# Fitting a minibinder to a Clostridium response regulator

The target, a response regulator receiver protein from Clostridium, or possibly one domain of it: MKIRIIENPSIQEIEIHILCKENNEYIKKLTEYFTEKQITITGKIENEYVKIFLSDIYYFECVDNRTYIYCEKDVYQSNMKLYKLEEKLSGTKFTRINKSCIMNIKKLEKVKSQINGRLLATLYNGEKLIINRSYVADVKRKLEV

The starting binder, a 73-residue minibinder: GNAEAQKQIKELAKMIQEFANSDLSPKEAKAAYEEILDEIYQAMRENKDDDEILIKLIKLRRRLRLVFYRILA

Folding the sequences together gives this model.
């Protein structure tokens, strides 16, 4: 692997350029590391806005037309709708699991088959979420990658 | 308001704790879960302009779901 560092004082943020013969699974895992470590989601609690790293988020859930960010113990409000979050998190281990929820696959401990092709997800903090039938294939694909 | 909402949150937390300590069949547990969940949603509608109360209610909903699945296990 050849690494080149180019210093440019006028740059606004770090850029990573990967020259490769093929965007294979190794390259995808490498880019996933950088994308997830860099992304924050703004959450709101007690009239304060905080930056929340993706690695701290277990899932997002829409409840009564409001989006909430669920970390290990704490919950924050988000001003983003789920479809906007889904676009922003494209290429990460976050995936939609039903109409109201986006789950972090990196927080998924195990899954159990349920009726009608659904899965019961157990997260590392003990929480359980339902993966609806139409999302099962996407979740299984991200578990292998 | 805020004092009334805080009292309601304490009452909901007590209901969830009593549910957690209950010895219910799966059918009874589902009915109790849905009843408490409906009361949480009603409280959210009554407090839709108070984000701090809404987050507390969402935390109660989170705990209720955890308790329910532990009873079913």
């Amino acid at each position: 692997m050849k690494i080149r560092i180019i210093e440019n004082p006028s740059i606004q943020e770090i850029e990573i350029h990967i020259l490769c013969k093929e965007n294979n699974e190794y390259i995808k895992k490498l880019t996933e590391y950088f994308t997830e470590k860099q992304i924050t989601i703004t959450g709101k609690i007690e009239n304060e806005y905080v930056k929340i790293f993706l690695s701290d988020i277990y899932y997002f859930e829409c409840v009564d037309n409001r989006t909430y960010i669920y970390c290990e113990k704490d919950v924050y409000q988000s001003n983003m709708k789920l479809y906007k979050l889904e676009e922003k998190l494209s290429g990460t281990k976050f995936t939609r699991i039903n109409k109201s929820c986006i789950m972090n696959i990196k927080k998924l401990e195990k899954v159990k088959s349920q009726i009608n092709g659904r899965l019961l997800a157990t997260l590392y903090n003990g929480e359980k979420l339902i993966i609806n039938r139409s999302y099962v294939a996407d979740v299984k694909r991200k578990l292998e990658v | 308001g805020n004092a009334e909402a805080q009292k309601q949150i304490k009452e909901l937390a007590k209901m969830i704790q009593e549910f957690a300590n209950s010895d219910l069949s799966p059918k009874e547990a589902k009915a109790a879960y849905e009843e408490i969940l409906d009361e949480i949603y009603q409280a959210m509608r009554e407090n839709k302009d108070d984000d701090e109360i809404l987050i507390k209610l969402i935390k109660l909903r989170r705990r209720l779901r955890l308790v329910f699945y532990r009873i079913l296990a």

Every structure and binding effect you will meet here was predicted, and none was measured.

Let's begin with the site, which was mostly strand. The target offered nonpolar surface at Ile45, Val63, Tyr68, Tyr70 and Val75, bordered by charged Lys44, Glu61, Arg66 and Glu127. The binder laid its third helix across it. Each round changed the best design so far, which I'll call the reference.

## Round 1

So, Glu52Lys/Ile55Gln/Tyr69His versus the starting reference: the variant was predicted to bind far more weakly. No reliable pose emerged. In the third helix, Glu52 had rested on the target's Glu46, Ile55 on its Ile45, and Tyr69 on its Leu120 and Lys128. More polar side chains at 55 and 69 may have covered that surface poorly.

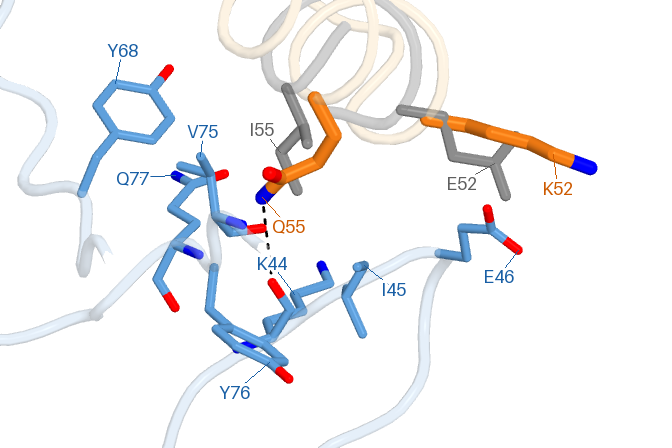
Ile55Gln and Glu52Lys near the target's Ile45 and Glu46, with old side chains gray, new ones orange and target residues blue. Each close-up shows one of several predicted models, with close polar atoms joined by dashes; the text follows the consensus of the predictions, so the two can differ.

## Round 2

For Arg45Lys/Lys48Asp/Glu52Arg, the prediction was a large loss of binding, again without a convincing pose. The binder's Arg45 had no stable contact, and its loop residue Lys48 hydrogen-bonded to the target's Arg66 through backbone, which aspartate also has. The old contacts offered little explanation.

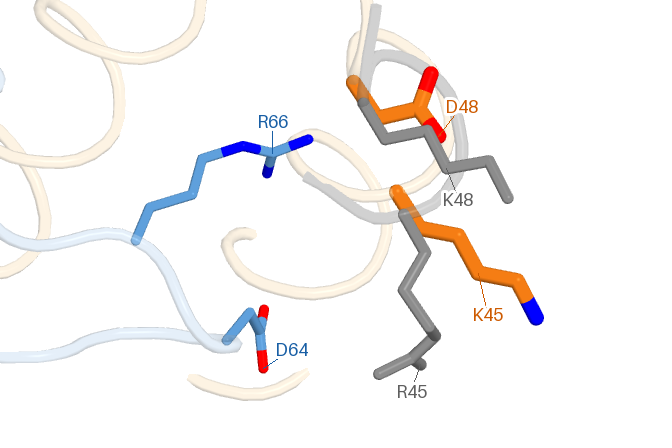
Lys48Asp and Arg45Lys beside the target's Asp64 and Arg66.

## Round 3

Met44Leu/Lys59Arg/Arg61Lys was evaluated next, and the computed call was favorable, making it the reference. The binder's Lys61 kept arginine's salt bridge to the target's Glu61 and its packing on Val63. Leu44, in the second helix, only grazed the target's Val63, and Arg59 only brushed its Val75, where their predecessors had packed. The binder's Tyr41 now reached that Val63 too, but no single change clearly explained the gain.

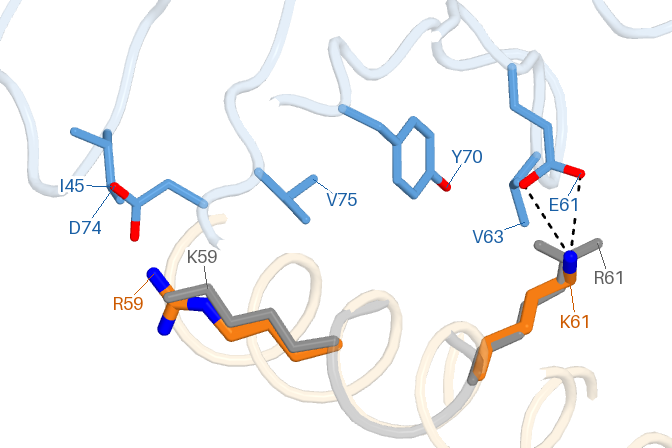
Arg61Lys and Lys59Arg with the target's Glu61, Val63 and Val75.

## Round 4

With Leu54Ile/Ile58Leu, much of the predicted affinity was lost. Binder position 54 shifted from the target's Arg66 to Tyr68, while 58 kept the target's Val63 and Tyr68 but let go of Tyr70. Notice that these side chains are isomers, so shape probably mattered here as well as hydrophobicity.

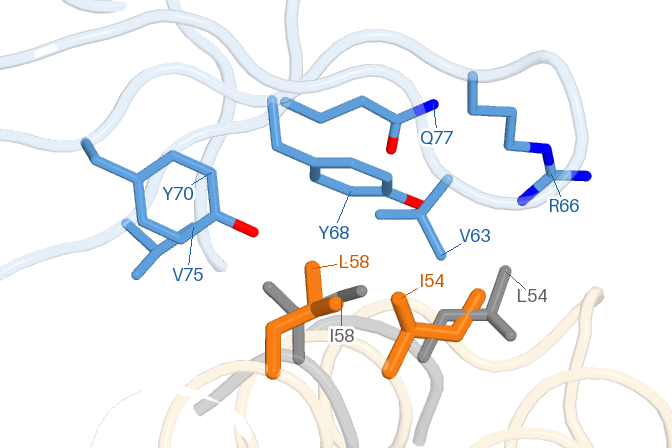
Ile58Leu and Leu54Ile among the target's Val63, Arg66, Tyr68 and Tyr70.

## Round 5

Leu44Val/Arg62Asp, set against the reference, was predicted to bind much more weakly. It found no dependable pose. Leu44 had made little contact, but look at Arg62, in the third helix. It had packed on the target's Tyr70 and Val75, hydrogen-bonded to the backbone of Cys71, Glu72 and Lys73, and paired with Glu127. Short, negative aspartate presumably could not stand in.

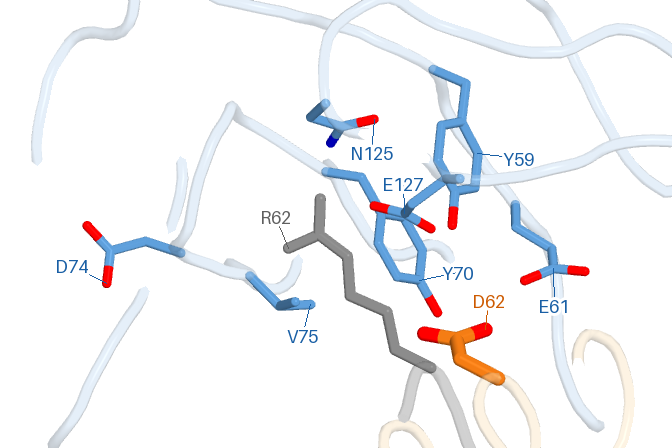
Arg62Asp near the target's Tyr70, Val75 and Glu127.

## Round 6

When Arg45Tyr/Arg62Tyr/Arg65Thr was examined, the result was a steep drop in modelled binding. Tyr45 made no lasting contact. Tyr62 still packed and hydrogen-bonded to the target's Cys71 backbone and Asn125, but could not form the salt bridge to Glu127. Thr65 merely leaned on that glutamate, giving up arginine's bonds to the target's Tyr59 and Glu61. Leaving this acidic patch short of positive partners was probably costly.

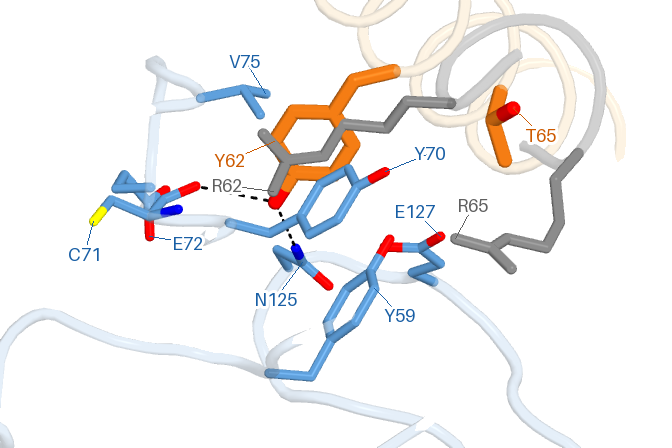
Arg62Tyr and Arg65Thr with the target's Tyr59, Tyr70, Asn125 and Glu127.

## Round 7

The computed verdict on Asp51Tyr/Arg62His/Tyr69Asp was strongly unfavorable, and the pose was uncertain. The binder's Asp51 had formed salt bridges with the target's Lys44 and Arg66, which neutral tyrosine cannot do. Histidine lacks the reach of Arg62, and aspartate lacks the ring of Tyr69. Any of these could have hurt.

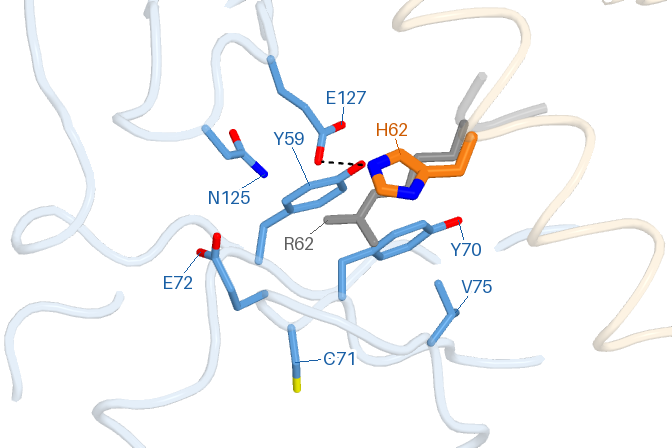
Arg62His near the target's Tyr70, Cys71 and Glu127.

## Round 8

As a result of Tyr41Ile/Lys48Glu/Arg65His, predicted affinity fell sharply. The binder also sat differently. Its Ile41 met the target's Gly126, where tyrosine had met Val63, and its Glu48 paired with the target's Lys110 and Lys128, away from Arg66. His65 hydrogen-bonded to the target's Tyr59 and Glu127, but the bridge to Glu61 was gone. The new contacts apparently did not make up for the old.

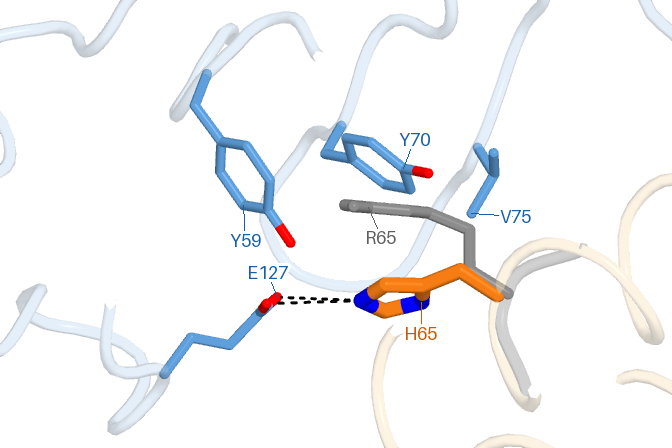
Arg65His with the target's Tyr59, Tyr70, Val75 and Glu127, the old binder laid onto the new pose.

## Round 9

So, Glu52Arg/Ile55Leu/Leu66Lys versus the reference: this variant was predicted to bind more tightly, and it took over. Leu55 kept isoleucine's packing on the target's Tyr68, Val75 and Tyr76 and added Ile45, perhaps filling the patch better. Lys66 lay against the target's Glu127 as leucine had, now with a complementary charge. Arg52 just skimmed the target's Glu46, and was evidently tolerable despite round 2.

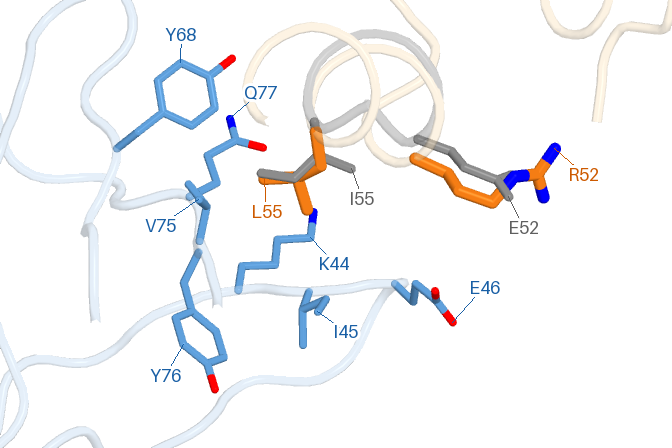
Ile55Leu and Glu52Arg beside the target's Ile45, Glu46, Tyr68, Val75 and Tyr76.

## Round 10

For Tyr41Met/Arg59Tyr/Tyr69Gln, the result was a large loss in predicted binding. Met41 still touched the target's Val63, and the binder's new Tyr59 packed against the target's Asp74 and Val75. Gln69 hydrogen-bonded to the backbone of the target's Lys128 but no longer covered Leu120. Losing that aromatic cover may have outweighed the added contacts.

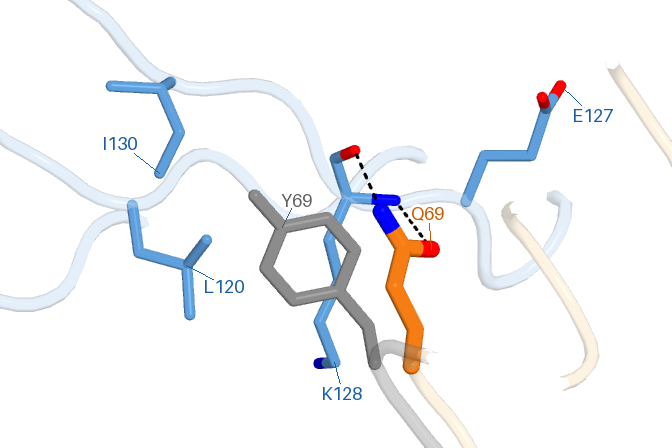
Tyr69Gln near the target's Leu120 and Lys128.

## Round 11

Pro26Ala/Asp49Lys was judged favorable for predicted binding and became the reference. Neither binder position, 26 in the second helix or 49 in the following loop, held a steady target contact before or after. An effect on helix stability or overall charge is conceivable, but the contacts did not explain it.

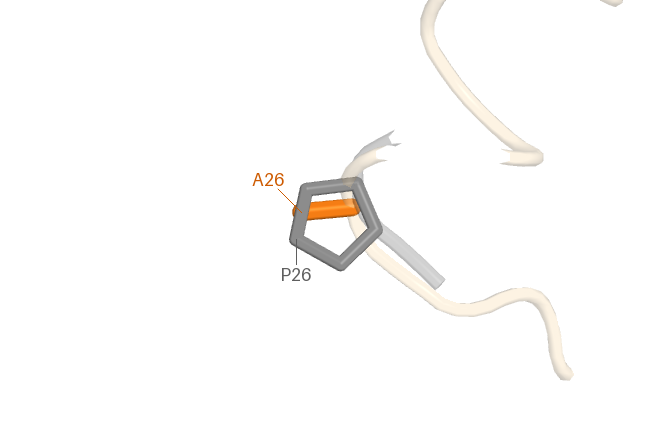
Pro26Ala, with no target residue close enough to be drawn.

## Round 12

With Leu55Lys/Arg65Lys, expected affinity dropped a long way, and no credible pose remained. Lys55 would bring a charge to the nonpolar patch around the target's Ile45 and Val75. Lys65 kept its charge but lacked the guanidinium group, which may be needed to engage the target's Tyr59 and Glu61 together.

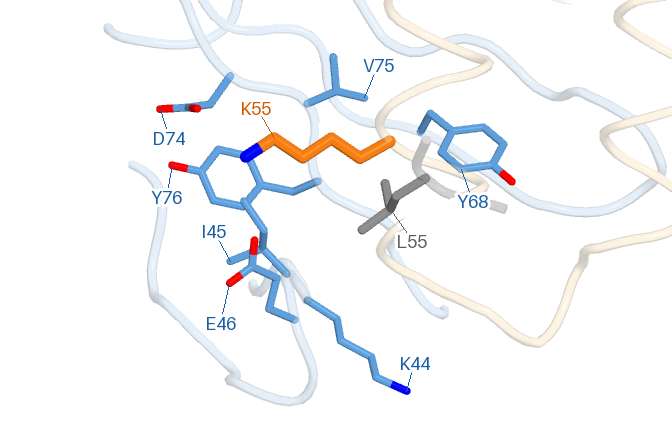
Leu55Lys facing the target's Ile45, Tyr68, Val75 and Tyr76.

## Round 13

Compared with the reference, Leu54Trp/Ile58Arg/Arg62Trp was predicted to bind far more weakly. Its placement was unresolved. Arg58 would put a charge where isoleucine had nestled among the target's Val63, Tyr68 and Tyr70. The tryptophans may have crowded the interface, and Trp62 could not supply arginine's salt bridge.

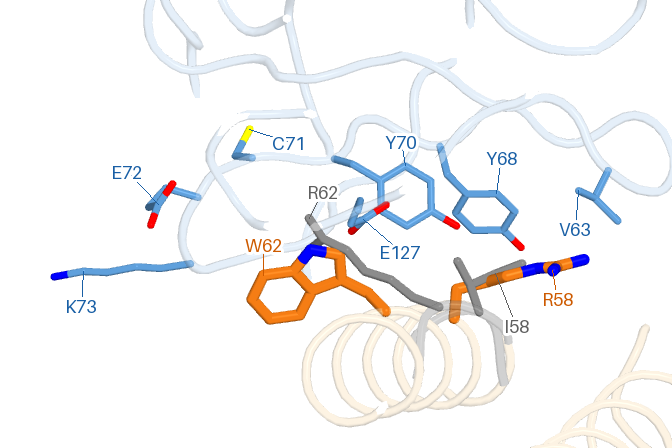
Arg62Trp and Ile58Arg with the target's Val63, Tyr68, Tyr70 and Glu127.

## Round 14

Modelled binding for Asp51Leu/Arg62Met/Tyr69Gln showed a heavy loss, with no trustworthy pose. Leu51 removed the charge facing the target's Lys44 and Arg66, and Gln69 removed the ring over its Leu120. Methionine is long and flexible like Arg62, but lacks its charge and hydrogen-bond donors, so length alone was probably not enough.

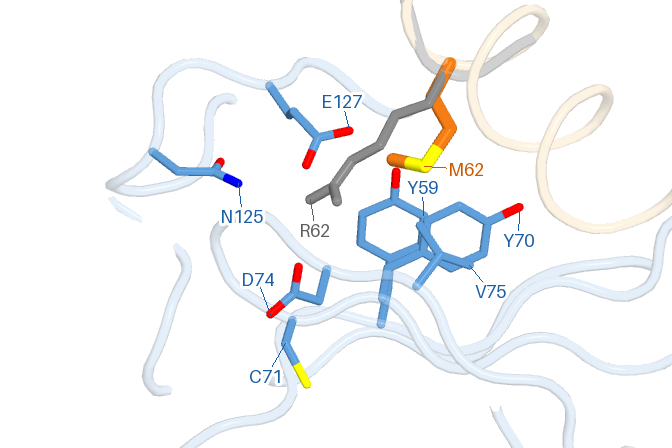
Arg62Met near the target's Tyr70, Cys71 and Glu127, the variant laid onto the earlier design's pose.

## Round 15

For Arg45Lys/Glu46Lys/Lys61Arg, the predicted effect on binding was about neutral, so the reference stayed. The binder's Lys45 grazed the target's Asp64 as arginine had, and position 46 remained out of steady contact. Arg61 preserved the contacts with the target's Glu61 and Val63, suggesting that either basic residue could serve, although Arg62 lost some backbone bonds nearby.

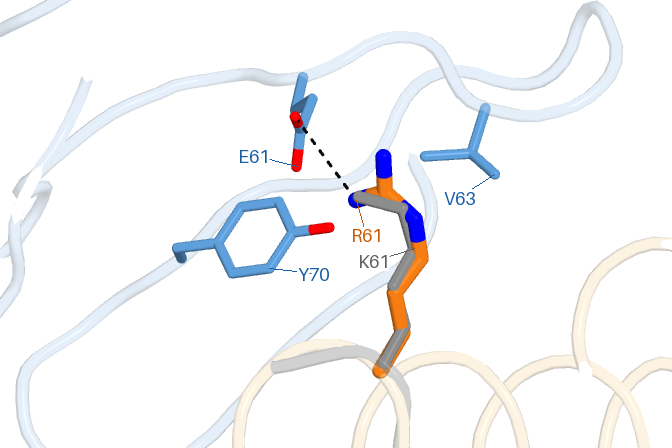
Lys61Arg with the target's Glu61, Val63 and Tyr70.

## Round 16

As a result of Tyr41Asp/Arg45Lys/Leu55Ile, a great deal of computed affinity was lost. Asp41 left the target's Val63, Ile55 no longer reached its Ile45, and the binder's Lys61 lost its hold on the target's Glu61 and Val63. Since Lys45 had just been tolerated, the other substitutions were the likelier causes.

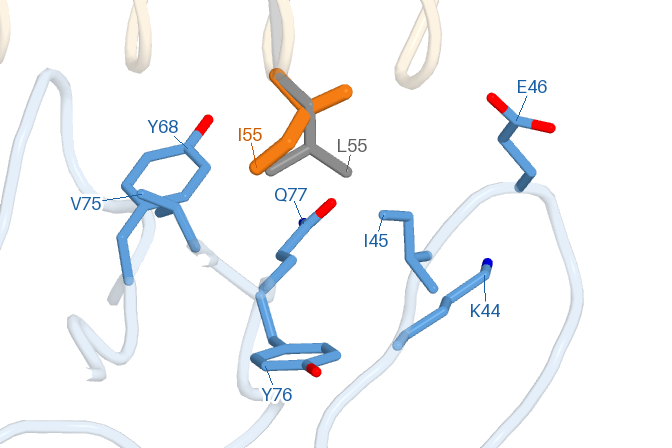
Leu55Ile beside the target's Ile45, Tyr68, Val75 and Tyr76.

## Round 17

Arg45Ala/Leu54Phe/Lys66Glu, against the reference, was predicted to bind much less tightly. Ala45 lost a faint contact with the target's Asp64. Phe54 spread from the target's Arg66 onto Asp64 and Tyr68, but the binder's Tyr41 and Lys61 came off Val63, perhaps displaced by the extra bulk. Glu66 lost contact with the target's Glu127, as like charges might.

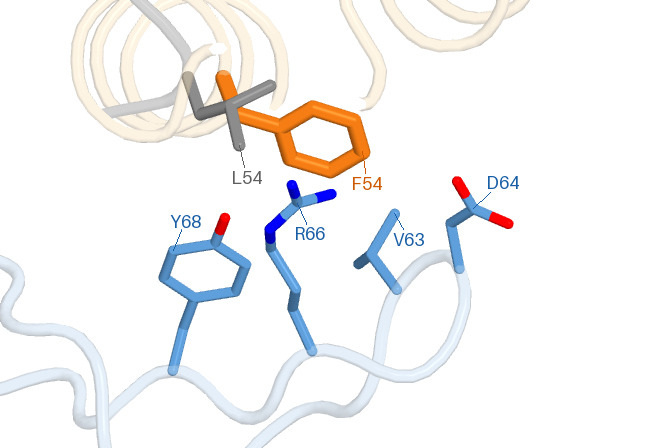
Leu54Phe among the target's Val63, Asp64, Arg66 and Tyr68.

## Round 18

For Arg59Asn/Lys61Leu, the prediction was a loss of binding relative to the reference. Asn59, like arginine, only brushed the target near Val75. Leu61 still packed on the target's Val63 but could not pair with its Glu61, and that missing salt bridge was the likeliest cost.

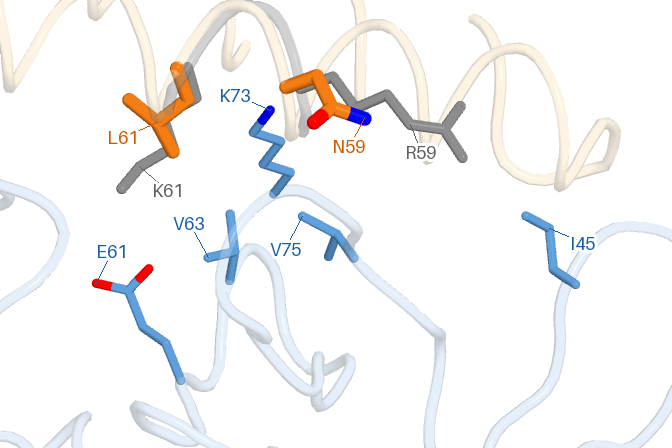
Lys61Leu and Arg59Asn with the target's Glu61, Val63, Lys73 and Val75.

## What this target wants

The best design came from round 11 and carried Pro26Ala/Met44Leu/Asp49Lys/Glu52Arg/Ile55Leu/Lys59Arg/Arg61Lys/Leu66Lys. It was predicted to bind far better than the start, with a confidently modelled interface.

Its sequence: GNAEAQKQIKELAKMIQEFANSDLSAKEAKAAYEEILDEIYQALRENKKDDRILLKLIRLKRRLRKVFYRILA

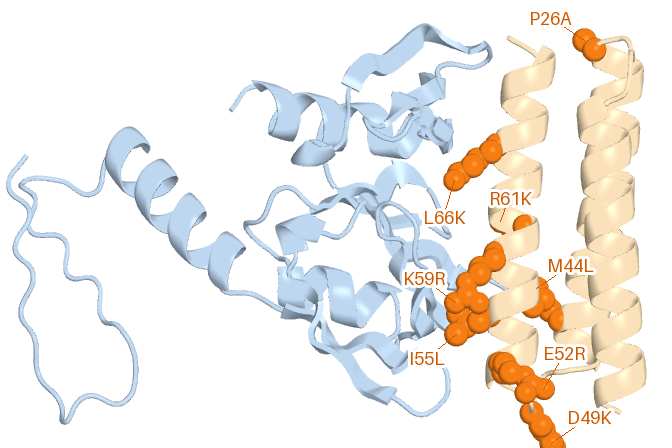
The whole final complex, with the target pale blue, the binder pale orange and side chains that differ from the start as orange spheres.

So what should you take away? Substitutions always came in groups, so each preference is an inference. The predictions favored a closely fitted nonpolar center on the binder's third helix: Leu54 against the target's Arg66, Leu55 over its Ile45, Tyr68, Val75 and Tyr76, and Ile58 over its Val63, Tyr68 and Tyr70. At the edges, they favored the binder's Tyr41 on the target's Val63 and its Tyr69 on Leu120 and Lys128.

Around that center, they favored matched charges. The binder's Asp51 met the target's Lys44 and Arg66, while lysine or arginine at 61, together with Arg65, met the target's Glu61. The binder's Lys66 and Arg62 faced the target's Glu127, with Arg62 also gripping the target's backbone from Cys71 to Lys73.

The predictions argued against polar or charged side chains at binder positions 55 and 58, extra bulk at 54, removing the tyrosines at 41 and 69, and giving up the salt bridges. Above all, they favored keeping Arg62, since every variant that replaced it was predicted to bind far more weakly.